# Nanobody design against a thioredoxin-dependent peroxiredoxin

This site on the thioredoxin-dependent peroxiredoxin of a Deltaproteobacteria bacterium posed a mixed chemical problem. Built mostly from loops, it set leucines, prolines and alanines beside charged side chains and exposed backbone, so a binder had to cover nonpolar surface while satisfying polar neighbors.

Target sequence: MTLLVAALSFFTGCAEPTPKDSGPATDDTASDTAADTATDTATDTAAPKLIGTPPEAAIDAPEFAAQNRDGAARARGNLLGQPTVMWFFPSADTPGCTIEGCGYRELQSHFDALGVQIVGVGFNPPEDMQAWAVDQSFTYELWTDTDRTLAMTYGAAKRVDQPSPSRITMLLDAEGRLLLEYVGAIDTGTHPGDVLADCEALFGR

Starting nanobody (VHH): QVQLVESGGGLVQVGGSLRLSCVVSGSTSNLYLLGWYRQAPGKRREMVADIYSDGSTNYAGSVKGRFTISRDNAKKTSYLQMNNVKPEDTGVYYCRLLSSEVYWGQGTQVTVSS

Co-folded model of the target and the binder:
Amino acid sequence: MTLLVAALSFFTGCAEPTPKDSGPATDDTASDTAADTATDTATDTAAPKLIGTPPEAAIDAPEFAAQNRDGAARARGNLLGQPTVMWFFPSADTPGCTIEGCGYRELQSHFDALGVQIVGVGFNPPEDMQAWAVDQSFTYELWTDTDRTLAMTYGAAKRVDQPSPSRITMLLDAEGRLLLEYVGAIDTGTHPGDVLADCEALFGR
Amino acid sequence: QVQLVESGGGLVQVGGSLRLSCVVSGSTSNLYLLGWYRQAPGKRREMVADIYSDGSTNYAGSVKGRFTISRDNAKKTSYLQMNNVKPEDTGVYYCRLLSSEVYWGQGTQVTVSS
């Protein structure tokens, strides 16, 4: 008796984000790291427009206590040595946060090519971050802001007892200084591409 | 429209000194971060030094202790003082401004001769 069990393919992980006005920017940055060509043009002739905004005053990364999704401790030193995209998200495993996180996953190799690390920050415990990362095949860092210092410093929370952070993003330089903030309304489908475009303007050749 | 104009480049002997200037002209929302970058032939452009609006600075490891960045906000100018120059400091030096946009100067050549 030969029993052939057909393996059902399970679709897991990220859905493609819905395009927006900035949709073609994702194609530019994803298709050939031909950001070289676009960056060369922008560098030679025109100032690129940024989507993020420089802060009014310089802000250093604080001393903080956080945990990665595997439970390992994270502190200020983990923000040094390379630029960081620090994206705050209200809650793991929700549709909006998952769209945004999948955008970063899709673009991760482009951030890596610029030497930029991606760090998601939320209030979910590490086990929830890990379950979410497994479900969505995220390989970048997902931190629990254990003492709320990151959220309070960057304005993702206004009170220590706030139940979830606001959806904002901070771009830090390799010394932990704030370069750009993204604190207005964020379109989760286009935002990771917008951040990548700004990183190309700042760190590209 | 904002323009960045570098000056002060040229030929300098190994161990010598050179001062670069970058004047920002035009209207911009703020002069948050002024910086100097350099590019040698066949290499990617690299950060040399940055200075924030509050005067705090960053330096590439290869220039720490030898180069000093400063700014004069009244003149909308940044300066790069290059001391004890080495052959590897040869390249085109670009001024950069981070404001609501990223602005680059056209570059000034620095050549370190032995």

All structures and binding effects here were computed, not measured. Numbering runs sequentially along each chain and follows no antibody scheme. Each round made one change to the template, the best design up to that point.

## 1. S56R

By the model's reckoning, the S56R variant was a stronger binder than the starting design. In CDR2, S56 had only grazed target R177, whereas arginine formed a salt bridge with target D60. That pairing probably outweighed the loss of binder Y32's packing on target A57 and binder E101's salt bridge to target K49. The change was carried forward.

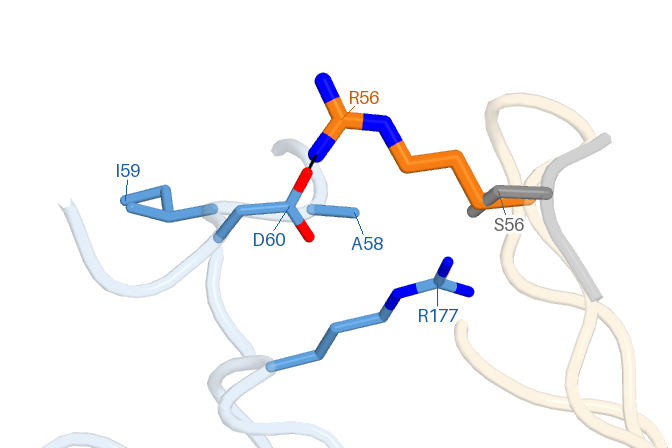
S56R, with the old side chain in gray, the new in orange, and target A58, I59, D60 and R177 in blue. Each close-up shows one of several predicted models, with close polar atoms joined by dashes; the text goes by what most predictions agree on, which may be fewer bonds.

## 2. N58H

The N58H variant's predicted grip was looser than before. This CDR2 asparagine had hydrogen-bonded to target D173 and R177 while resting against E175. Histidine packed and hydrogen-bonded with E175 alone, suggesting that its ring could not reproduce the amide's bridging geometry. The template kept N58.

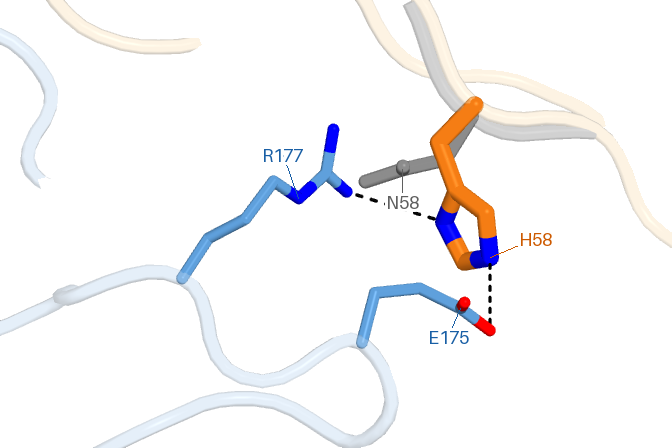
N58H with target E175 and R177, the old binder laid onto the new pose.

## 3. N58T

In a word, the prediction for N58T was worse. Threonine preserved the packing on target E175 and the hydrogen bond to R177, but not the bond to D173, perhaps for lack of reach. New packing between binder V102 and target P48 did not compensate, and N58 stayed.

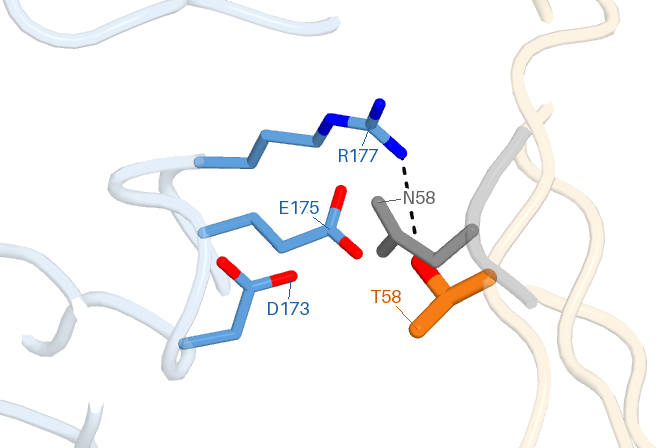
N58T with target D173, E175 and R177.

## 4. R96S

Should R96S be made, the model indicated, recognition would deteriorate sharply. R96 in CDR3 had hydrogen-bonded to the backbone of target L202, in a helix. Serine was probably too short to span that gap, though the variant yielded no reliable pose to inspect. The change was dropped.

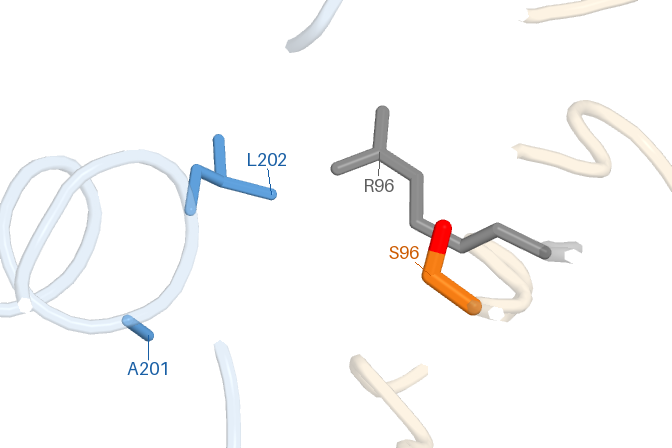
R96S with target A201 and L202.

## 5. S99F

Predicted binding after S99F was far worse than the template's. S99 in CDR3 had only brushed target L50 and P54, and with phenylalanine the binder could not be placed with confidence. The light contact may have left little room for a ring. S99 was retained.

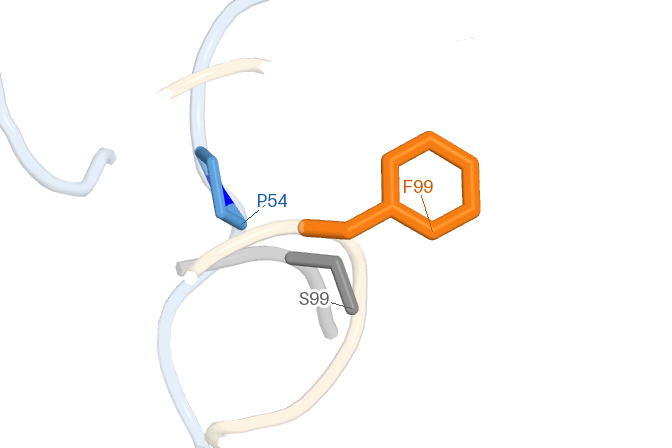
S99F with target P54.

## 6. E101S

The model rated the E101S variant a stronger binder than the template. This CDR3 glutamate, without its salt bridge since round 1, had merely leaned on target K49. Serine instead packed against target A47 and hydrogen-bonded to the backbone of P48, so a small polar group apparently suited this loop. S101 joined R56 in the template.

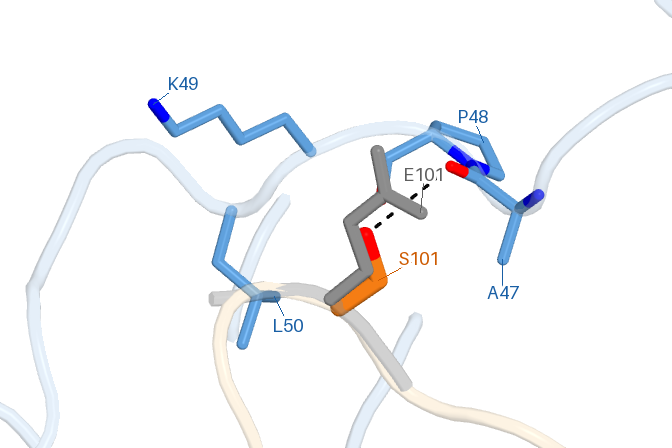
E101S with target A47, P48, K49 and L50.

## 7. L98W

The L98W variant's modelled grip was far looser than before. L98 in CDR3 had nestled among target P54, L179 and L202, while tryptophan gave no trustworthy pose. The indole was presumably too large for a hydrophobic patch that leucine already fitted. L98 stayed.

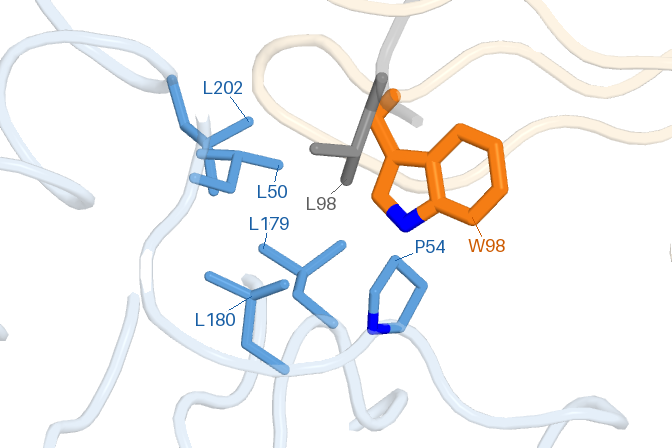
L98W with target L50, P54, L179, L180 and L202.

## 8. S101I

Put briefly, the forecast for S101I was far worse. Isoleucine kept serine's contact with target A47 and added K49, but forfeited the hydrogen bond to the P48 backbone. Binder V102 also came away from target A201 and L202, suggesting that the branched side chain disturbed its neighbor. The template kept S101.

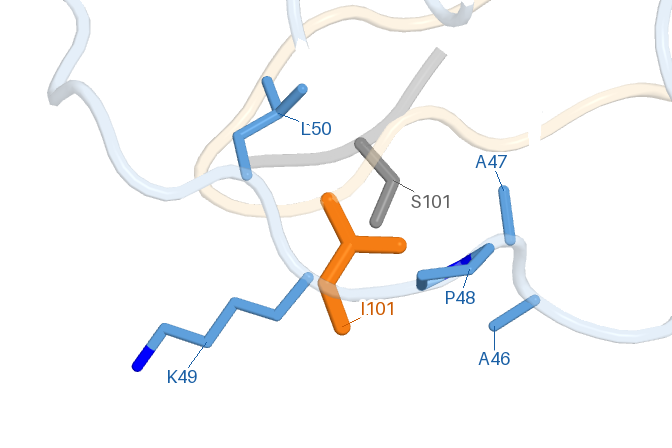
S101I with target A46, A47, P48, K49 and L50.

## 9. R96L

With R96L, recognition was expected to deteriorate severely. Like serine, leucine produced no dependable pose, and its side chain could not replace arginine's hydrogen bond to the target L202 backbone. The position seemed to need both length and a polar tip, and R96 remained.

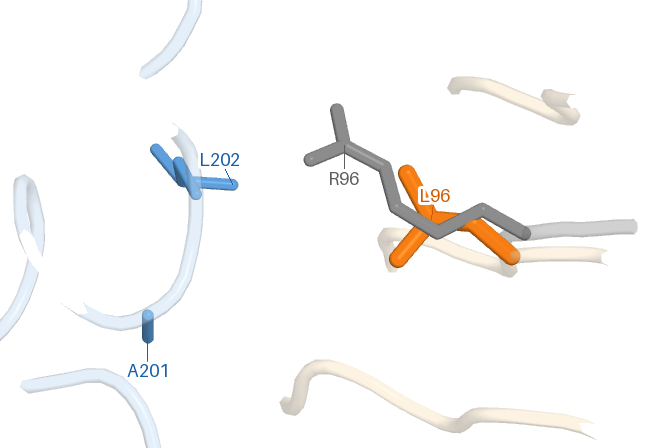
R96L with target A201 and L202.

## 10. S100D

Computed binding after S100D was about on par with the template's. This CDR3 position kept its backbone-to-backbone hydrogen bond with target L50, and aspartate added a salt bridge to target K49. The cost of pulling water off the charges may have cancelled the gain. The change was not adopted.

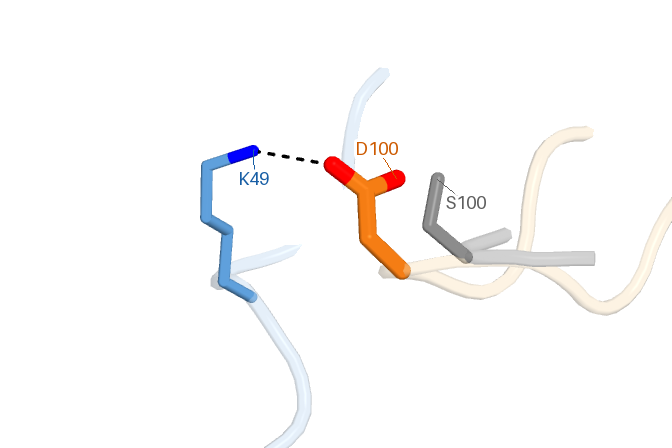
S100D with target K49.

## 11. S99Y

By the model's estimate, the S99Y variant was a much weaker binder than the template. Tyrosine, like serine, only skimmed target L50 and P54, while binder T57 lost its backbone hydrogen bond to target R177. These contacts did not clearly explain so large a drop, although the phenylalanine result also pointed to bulk. S99 stayed.

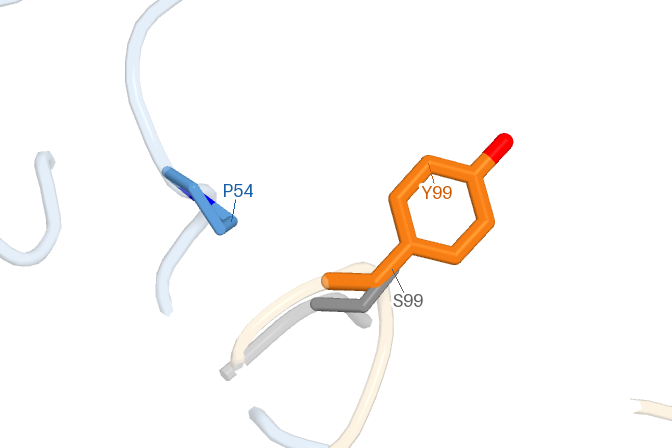
S99Y with target P54.

## 12. Y52F

The Y52F variant's grip was predicted to be tighter than before. In CDR2, tyrosine had packed against target A58, R177 and L179 and hydrogen-bonded to D173. Phenylalanine kept only A58 and R177, and binder T57 lost its backbone bond to R177. In exchange, binder D50 formed a salt bridge with R177, and binder R56 packed against A58 and hydrogen-bonded to its backbone. Removing the hydroxyl plausibly let these neighbors settle more favorably. F52 entered the template.

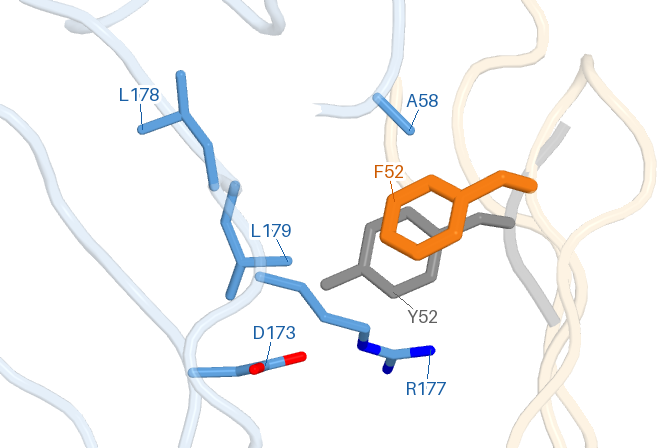
Y52F with target A58, D173, R177, L178 and L179.

## 13. R56F

The computed verdict on R56F was, in short, far worse. Arginine had engaged target A58 and D60, but phenylalanine found no lasting partner and the pose shifted. Binder Y32, D50 and F52 lost their contacts with target L179, R177 and A58, respectively. R56 appeared to help position the whole binder, and it was kept.

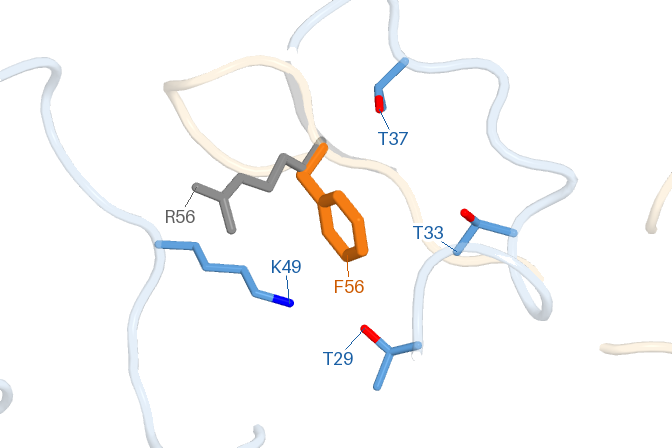
R56F with target T29, T33, T37 and K49, the old binder laid onto the new pose.

## 14. S100Q

Were S100Q made, the model suggested, recognition would continue essentially unaltered. Glutamine preserved the main-chain hydrogen bond to target L50 and added nothing. Together with S100D, this implied that the position worked mainly through its backbone. The template kept S100.

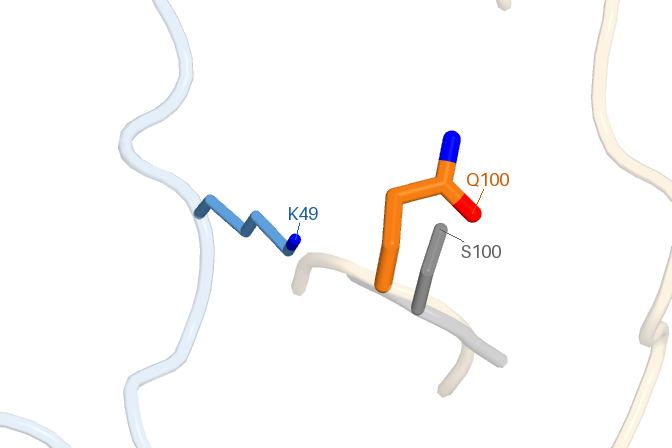
S100Q with target K49.

## 15. F52D

Modelled binding after F52D was far worse than the template's. The ring had lain against target A58 and R177, whereas aspartate made no stable contact. The binder moved, its Y32 leaving target L179 and its R56 leaving target A58. A short carboxylate apparently could not replace the ring's packing surface, even near an arginine. F52 was retained.

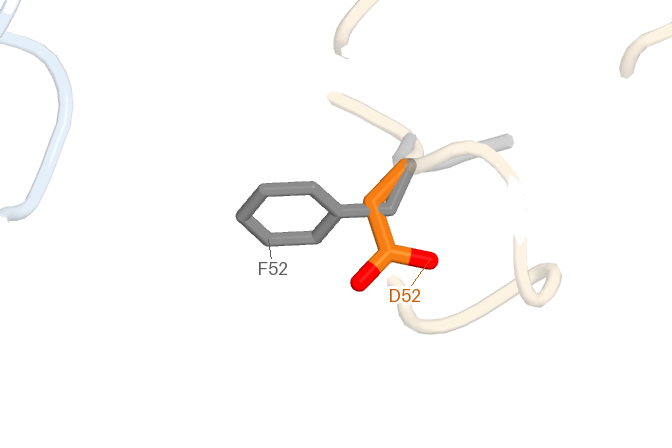
F52D, the old binder laid onto the new pose, with no target residue close enough to draw.

## The final design and what the target favored

The best design carried Y52F+S56R+E101S. It was predicted to bind far better than the start, with a confidently modelled interface.

Final sequence: QVQLVESGGGLVQVGGSLRLSCVVSGSTSNLYLLGWYRQAPGKRREMVADIFSDGRTNYAGSVKGRFTISRDNAKKTSYLQMNNVKPEDTGVYYCRLLSSSVYWGQGTQVTVSS

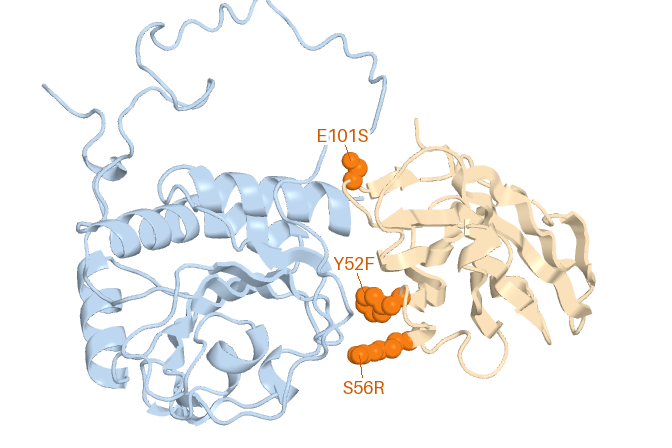
The final complex, with the target pale blue, the binder pale orange and the side chains changed by Y52F+S56R+E101S as orange spheres.

The predictions favored a closely fitted nonpolar center, with binder L98 against target P54, L179 and L202. Binder Y32 in CDR1 and V102 and Y103 in CDR3 supplied further packing, though none was varied. In CDR3, they also favored the long donor R96 for the target L202 backbone and the small hydroxyl of S101 for the backbone of target A47 and P48. Binder position 100 tolerated both polar replacements.

In CDR2, the preferred arrangement was a plain aromatic ring at 52 against target A58 and R177, an arginine at 56 reaching target D60, and D50 paired with target R177. Asparagine was the best residue tried at 58, although in the final design it only packed against R177.

The predictions argued against aromatic bulk at binder positions 98 and 99, isoleucine or glutamate at 101, aspartate at 52, and trading the arginine at 56 or 96 for an uncharged side chain.